The target is acyl carrier protein: MSDVAKRVKEIIAEQLGVDEAQAVSEASFMDDLGADSLDTVELVMALEEEFDIEIPDEDAEKIQTVQDAIDYITEHT

The starting binder was a nanobody (VHH): QLQLVESGGGLVQAGGSMRLSCAASRNIASDIVGWHRQAPGKQRELVAKILRDLTGYADSVKGRFTISRDNTKNTVYLQMNSLKVEDTAVYYCAAKESVLAPDYWGQGTQVTVSS

Folding the sequences together gives this model.
């Protein structure tokens, strides 16, 4: 597992209040991890701050699974 | 230092609409801004949040409430439609510069929905 993937999973688990083991790559934030739209906004902000990037709103709307977040951060860091 | 002043609250009949305003003392275009509410005897709850143009809503208000902003006026709005008696609360706006920063809070505006 890449350092980016590990760190992204840690942030997701912390922000959503789930065990890191639940944050499998295919897990949907809303369907599988119990997030609502307030949680996903906060998750986007946490990722931006951790990786020192800005995620355009258009792109943030497409980040729906753990793998989506990993792919986005990997591509933009 | 940030000061927030809410306005627009009042009495409205169920099914009605109301728009709240949160005026800031400085530019808040990059701040995280949220609307919270506290009904009598209940804990304060977050109902809507905005980061730039990315928005989120509590399930209880989704489809009825819209958060928006006008950066030329340093103001964030909460448009509340199809109001229910259960929406009766003091509404607070809060803003912070980052996820880990402490929130700055307004003093609140009362919204009362009568049947």
């Amino acid at each position: 597992m890449s350092d980016v993937a590990k760190r992204v999973k840690e942030i997701i688990a912390e922000q959503l209040g789930v065990d890191e083991a639940q944050a499998v790559s295919e897990a949907s934030f809303m369907d599988d991890l119990g997030a609502d739209s307030l949680d996903t906004v906060e998750l986007v902000m946490a990722l931006e701050e951790e990786f020192d990037i800005e995620i355009p709103d258009e792109d943030a709307e497409k980040i729906q699974t753990v793998q989506d977040a990993i792919d986005y951060i990997t591509e933009h860091t | 230092q940030l000061q927030l002043v809410e306005s627009g609250g009042g009495l409205v009949q169920a099914g009605g609409s109301m728009r709240l305003s949160c005026a800031a003392s400085r530019n808040i275009a990059s701040d995280i801004v949220g609307w919270h509410r506290q009904a009598p005897g209940k804990q304060r709850e977050l109902v809507a949040k905005i980061l730039r143009d990315l928005t989120g809503y509590a399930d209880s208000v989704k489809g009825r409430f819209t958060i928006s902003r006008d950066n030329t006026k340093n103001t964030v709005y909460l448009q509340m439609n199809s109001l229910k008696v259960e929406d009766t609360a003091v509404y607070y706006c809060a803003a912070k510069e980052s996820v880990l920063a402490p929130d700055y809070w307004g003093q609140g505006t009362q919204v009362t929905v009568s049947s």

The site was a largely helical face of the target, where Leu38, Val41, Val44 and Met45 formed a hydrophobic patch among the acidic Glu42, Glu48, Glu49, Glu54 and Asp57. The binder met it mainly through CDR2, whose Arg52 formed salt bridges with target Glu48, Glu54 and Asp57. Binder Ile32 in CDR1, Leu46 in the framework and Val99 in CDR3 added packing.

Numbering is sequential along each chain, and every replacement is in the binder. Nothing here was measured; structures and outcomes alike were computed.

## Variant 1: Lys49Tyr

In this model, Lys49Tyr appeared to leave the nanobody far worse at binding. In the parent sequence, this CDR2 lysine lay against target Val41 and Glu42 and formed a salt bridge with the latter. The variant could not be placed reliably, so I can only infer that losing the charge, fitting a rigid ring, or both caused the trouble. It was dropped.

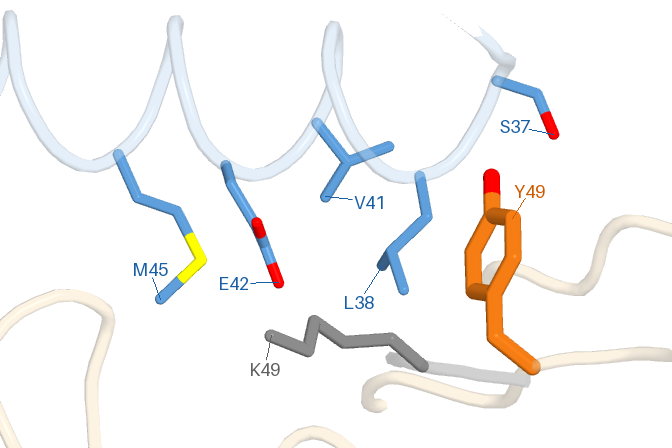
Lys49Tyr near target Leu38, Val41 and Glu42, with the old side chain gray, the new one orange and target residues blue. Here and below, any dashes link polar atoms that lie close in one sampled model; only those that persist from model to model count as bonds in the text.

## Variant 2: Leu54Trp

The predicted effect of Leu54Trp on binding was strongly unfavorable, and the parent sequence stood. Binder Leu54, also in CDR2, had nestled against target Val41, Val44 and Ala60, with a backbone hydrogen bond to target Asp57. No dependable pose emerged with tryptophan, whose indole was plausibly too large for that space.

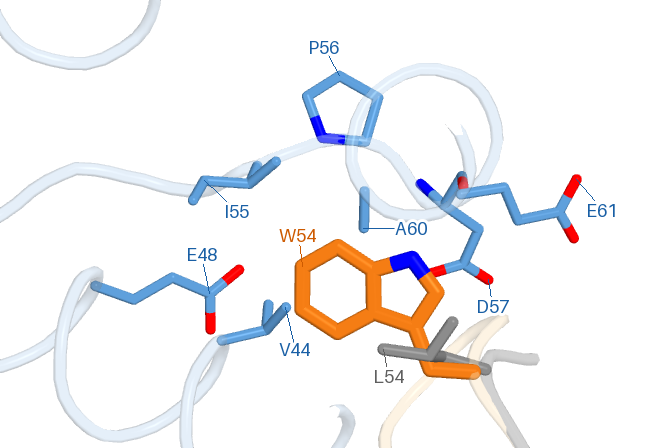
Leu54Trp laid onto the earlier pose, near target Val44, Asp57 and Ala60.

## Variant 3: Leu54Asn and Tyr57Trp

With Leu54Asn and Tyr57Trp installed, the nanobody was predicted to be a far inferior binder. The pair removed a hydrophobic side chain and enlarged binder Tyr57, which had made a backbone hydrogen bond to target Ser37. The resulting complex was too uncertain to interpret, and this variant alone could not divide the blame. Neither replacement was kept.

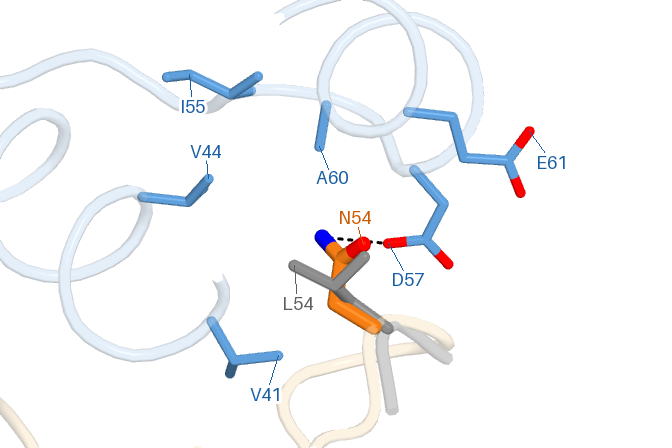
Leu54Asn, one of the pair, near target Val41, Val44 and Ala60.

## Variant 4: Leu54Asn

On its own, Leu54Asn moved computed binding essentially nowhere, so leucine stayed. Asparagine held the backbone hydrogen bond to target Asp57 but gave up the hydrophobic packing. Nearby, binder Asp53 settled against target Asp57, while binder Arg52 stopped packing against target Glu54. The leucine's packing thus seemed dispensable, which pointed to Tyr57Trp, alone or in combination, as the problem in the preceding variant.

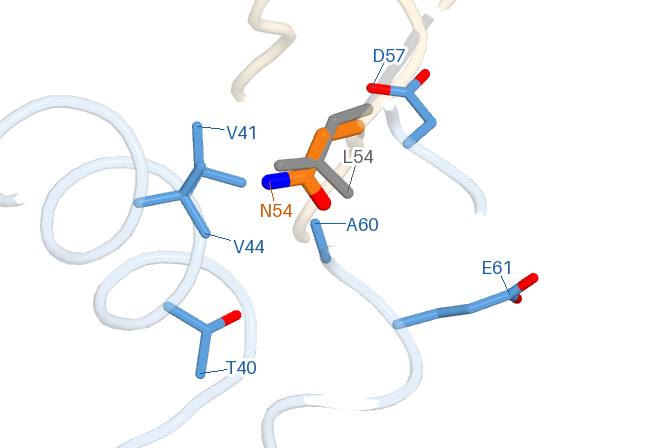
Leu54Asn with target Val41, Val44, Asp57 and Ala60.

## Variant 5: Gly56Tyr and Val99Tyr

For the variant carrying Gly56Tyr and Val99Tyr, predicted binding deteriorated sharply, and both were discarded. Binder Gly56 had only brushed target Ser37, Leu38 and Val41, whereas binder Val99 rested on target Met45 and Glu49. Either new ring might have crowded the helix, but there was no trustworthy pose to check that against.

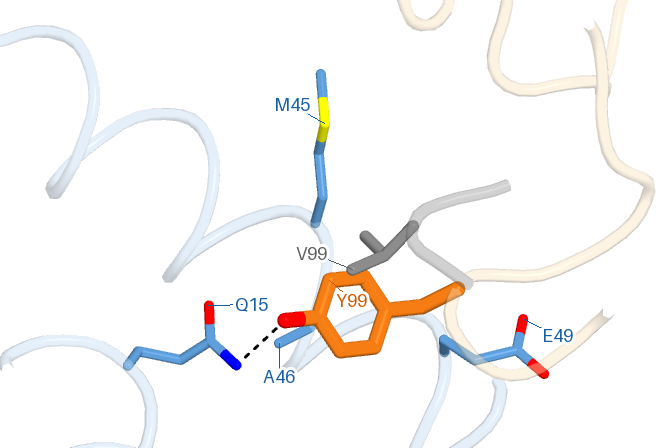
Val99Tyr near target Met45, Ala46 and Glu49.

## Variant 6: Leu54His

Leu54His appeared to weaken binding in the model and was not retained. Histidine kept the backbone hydrogen bond, touched target Val44 and Asp57 and added a hydrogen bond to Asp57, but lost target Val41 and Ala60. Since asparagine had shed that packing harmlessly, I suspect the bulk and shape of the ring, as with tryptophan.

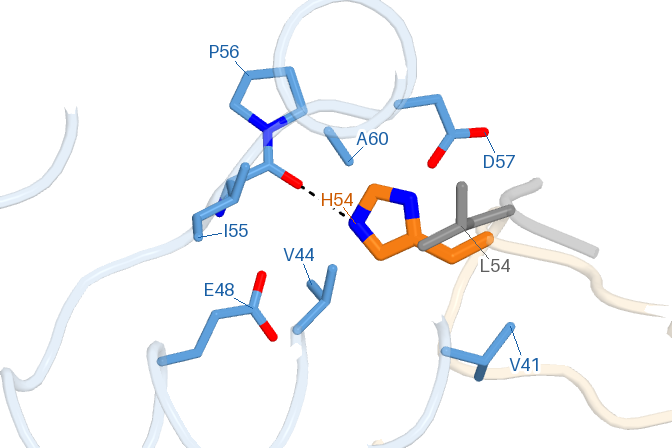
Leu54His among target Val41, Val44, Asp57 and Ala60.

## Variant 7: Ser98Arg

The computed effect of Ser98Arg on binding was favorable, and it entered the parent sequence. The CDR3 serine had scarcely reached target Glu49, while the longer arginine lay against it. A positive charge probably also suited this acidic edge, although no salt bridge appeared in this structure.

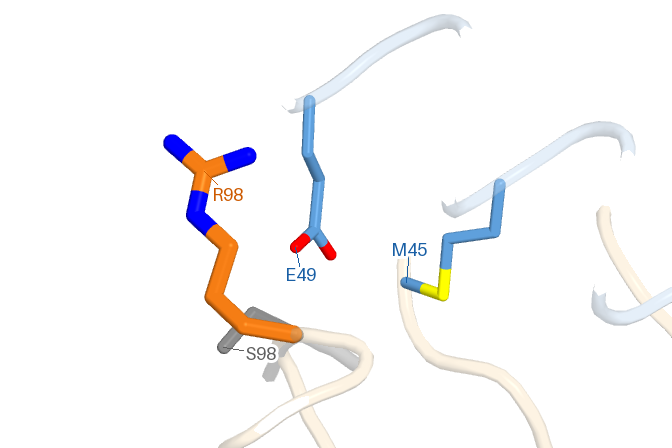
Ser98Arg beside target Met45 and Glu49.

## Variant 8: Arg98Ser and Ala101Ser

Carrying Arg98Ser and Ala101Ser, the nanobody was expected to be an inferior binder, so the parent sequence stood. Binder Ser98 merely grazed target Met45 and Glu49, and position 101 made no lasting contact as either residue. Undoing the preceding gain was the likeliest cause, though Ala101Ser was not tested separately.

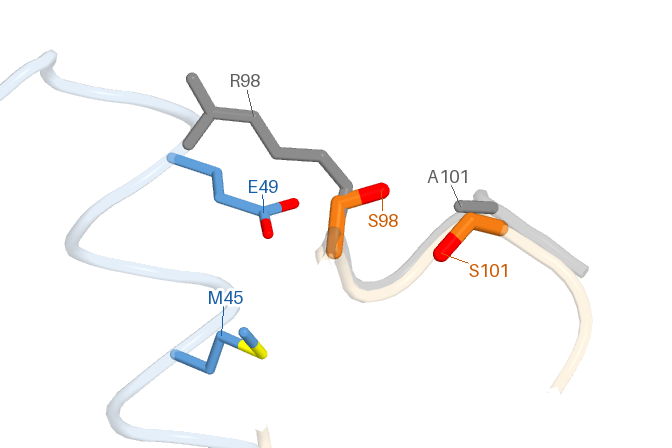
Arg98Ser and Ala101Ser, with target Met45 and Glu49.

## Variant 9: Ile32Leu

Ile32Leu pushed predicted binding upward and was carried forward. Both isomers sat against target Glu42 and Met45, so the contacts did not explain the gain. Moving the branch point away from the CDR1 backbone may simply have given a more comfortable fit.

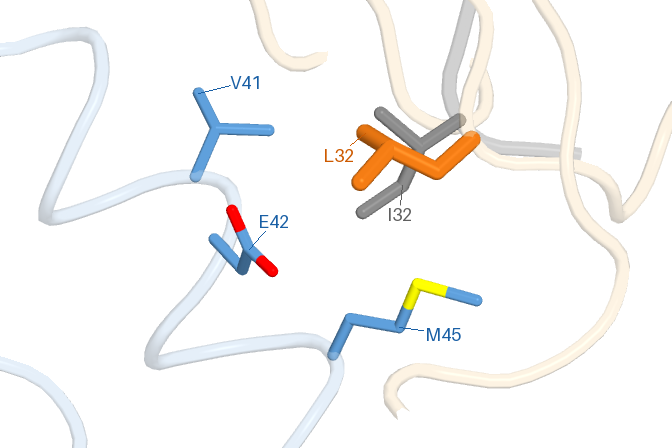
Ile32Leu facing target Val41, Glu42 and Met45.

## Variant 10: Asp53Tyr and Val99Ile

For Asp53Tyr with Val99Ile, modelled binding persisted about unchanged, and neither was adopted. Tyrosine removed a negative charge near target Asp57 while preserving the backbone hydrogen bond, and isoleucine extended the valine's packing to target Glu42. That glutamate also gained packing from binder Lys49 but lost a salt bridge to binder Lys96. The gains and the loss may have cancelled.

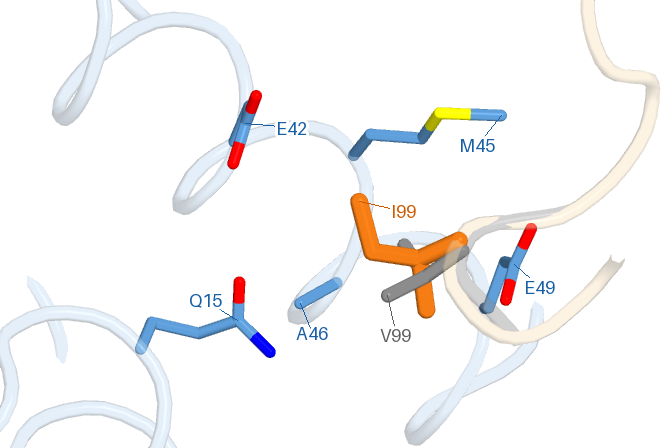
Val99Ile near target Glu42, Met45, Ala46 and Glu49.

## Variant 11: Glu97Leu and Arg98Ser

Together, Glu97Leu and Arg98Ser left the modelled nanobody worse at binding, and both were dropped. Binder position 97 hardly reached target Met45 either way. Binder Arg98, which by now both lay against target Glu49 and formed a salt bridge with it, gave way to a serine offering only a hydrogen bond. Binder Lys96 also traded its salt bridge to target Glu42 for packing against Met45. Poorer charge pairing seemed a reasonable explanation.

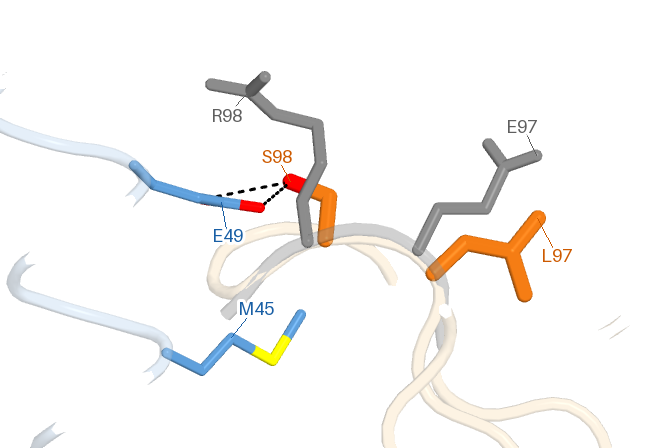
Arg98Ser and Glu97Leu, with target Met45 and Glu49.

## Variant 12: Asp53Asn and Gly56Leu

The prediction for Asp53Asn with Gly56Leu was strongly unfavorable, and the parent sequence stood. The nanobody shifted: its Leu56 met target Asp36 and Leu38, while its Asn53 let go of target Asp57. Binder Leu100 found new contacts, but binder Leu32 and Leu46 lost their packing against target Met45 and Leu38, and binder Arg52 lost its salt bridge to target Glu48. A side chain in place of glycine may have levered the surfaces out of register, though neither replacement was isolated.

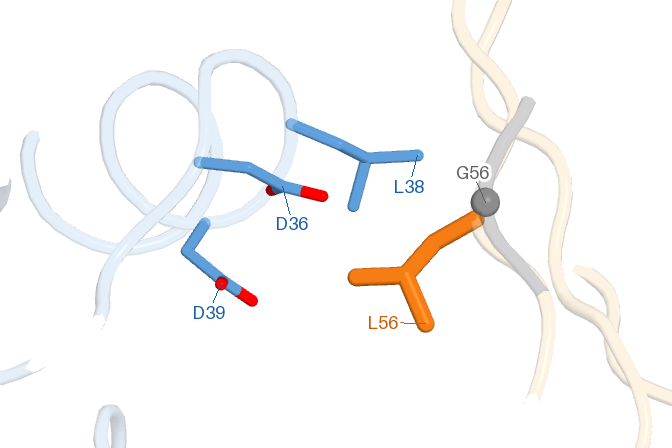
Gly56Leu near target Asp36, Leu38 and Asp39, with the old binder laid onto the new pose.

## Variant 13: Leu32Ile and Tyr57Phe

With Leu32Ile and Tyr57Phe in place, the nanobody was predicted to be a poorer binder and was set aside. The contacts offered no reason: binder Ile32 still met target Glu42 and Met45, and binder Phe57 kept the backbone hydrogen bond to target Ser37. The result agreed with the earlier preference for leucine at 32, leaving the value of the tyrosine hydroxyl unresolved.

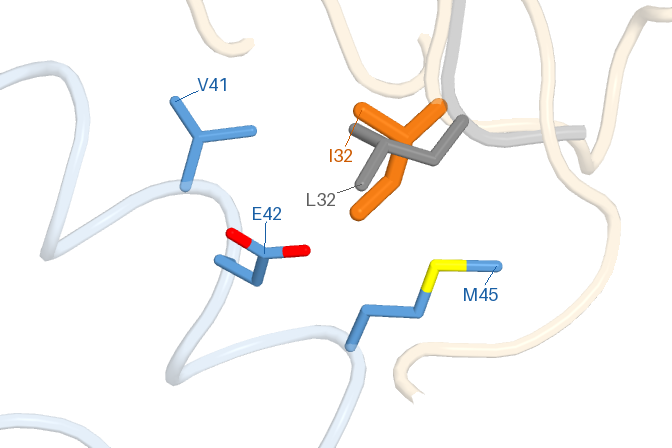
Leu32Ile beside target Val41, Glu42 and Met45.

## Variant 14: Leu51Val

Leu51Val drove computed binding steeply downward, so leucine stayed. This CDR2 residue had pressed against target Met45, but the shorter valine only skimmed Met45 and Val41. Binder Arg52 also lost its packing against target Glu54. Hydrophobicity alone was apparently insufficient here without the length to reach the methionine.

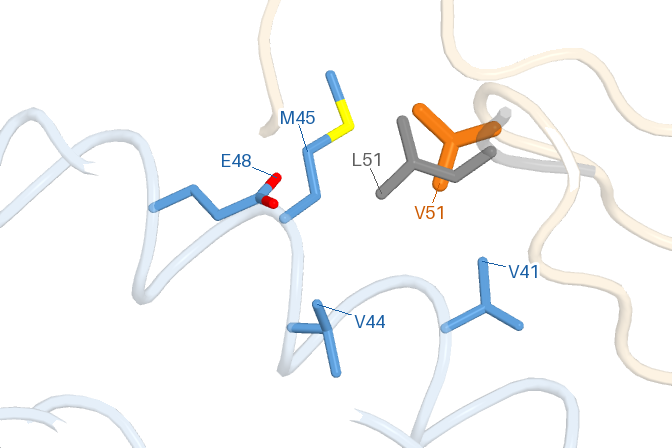
Leu51Val near target Val41, Val44 and Met45.

## Variant 15: Lys49Arg and Leu100Arg

For Lys49Arg with Leu100Arg, predicted binding improved, and both joined the parent sequence. Binder Arg49 kept the lysine's salt bridge to target Glu42 and its contact with target Leu38, adding a hydrogen bond to the Leu38 backbone and packing along target Val41 and Glu42.

Binder Leu100 had made only glancing contact with target Glu49, whereas Arg100 formed a salt bridge with target Glu14, despite lying near the like charge of target Arg7. Binder Val99 also reached target Glu42. Both arginines made chemical sense, and the credit could not be split.

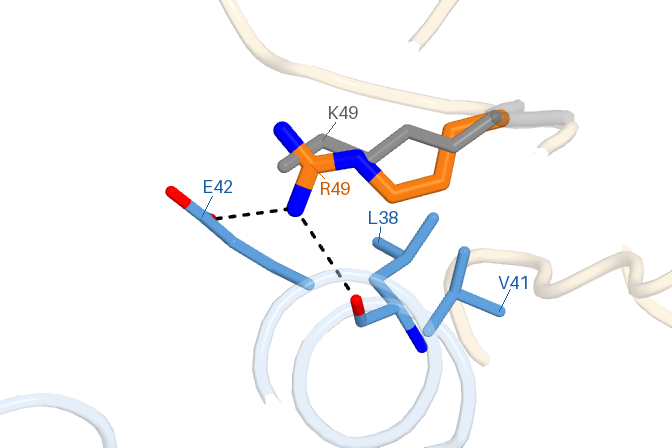
Lys49Arg with target Leu38, Val41 and Glu42.

## Variant 16: Ser30Thr

In the model, Ser30Thr left the nanobody no better or worse at binding, and serine was retained. It had barely approached target Met45, and threonine made no persistent contact, consistent with a peripheral CDR1 position.

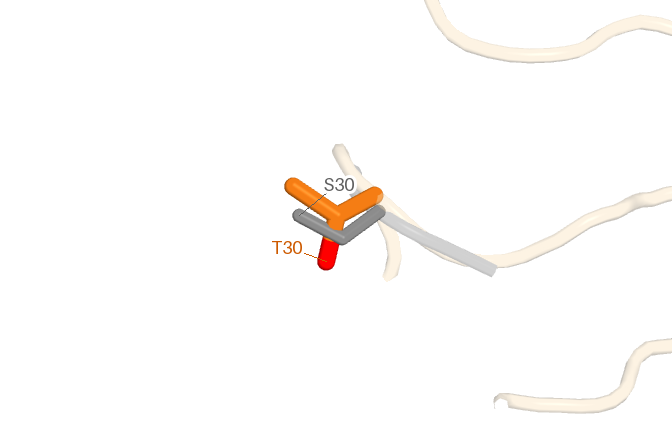
Ser30Thr, with no target residue close enough to be drawn.

## Variant 17: Leu32Ile and Leu54Asp

The computed effect of Leu32Ile with Leu54Asp was strongly unfavorable, and neither was kept. The pose moved, taking binder residue 54 from target Val41, Val44 and Ala60 to Leu38 and leaving binder Ile32 almost out of contact. Binder Arg49 and Arg100 found new acidic partners, but binder Leu46 lost target Leu38, and binder Arg52 lost target Glu48 and the Ile55 backbone. Isoleucine at 32 had been compatible with the original pose, so I suspect the new carboxylate, introduced between hydrophobic residues and near target Asp57.

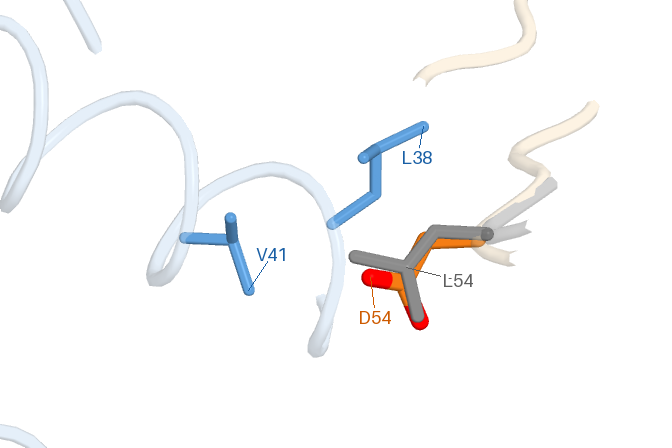
Leu54Asp near target Leu38 and Val41, with the old binder laid onto the new pose.

## The final sequence and what the target favors

The best design came from variant 15 and carried Ile32Leu, Lys49Arg, Ser98Arg and Leu100Arg. It was predicted to bind far better than the starting nanobody, through a confidently modelled interface.

Its sequence was: QLQLVESGGGLVQAGGSMRLSCAASRNIASDLVGWHRQAPGKQRELVARILRDLTGYADSVKGRFTISRDNTKNTVYLQMNSLKVEDTAVYYCAAKERVRAPDYWGQGTQVTVSS

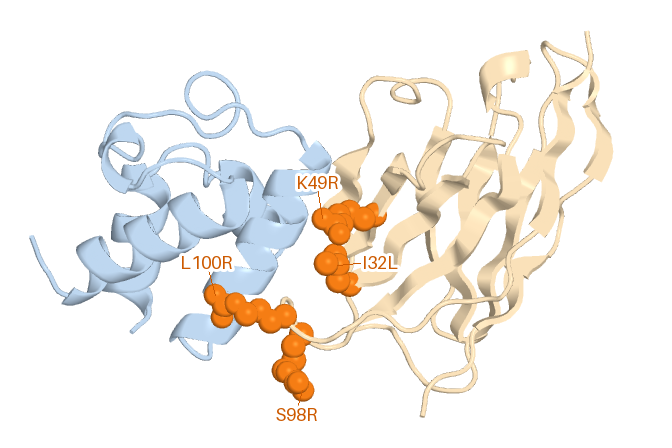
The final complex, with the target pale blue, the binder pale orange and side chains that differ from the start as orange spheres.

The predictions favored an aliphatic center surrounded by long, positively charged side chains. On the binder, that meant leucines at 32 and 51 and valine at 99 around target Met45, with Leu46 covering target Leu38. Around them, binder Arg49 and Lys96 paired with target Glu42, binder Arg52 with target Glu48, Glu54 and Asp57, and binder Arg98 and Arg100 met target Glu49 and Glu14, respectively. Binder positions 53 and 57 supplied backbone hydrogen bonds, and 54 accepted either leucine or asparagine.

They argued against shortening binder Leu51, returning to serine at 98, or placing a ring at 49 or 54. Aspartate at 54, bulk at 56, tryptophan at 57 and tyrosine at 99 also looked risky, though each was seen only alongside another replacement.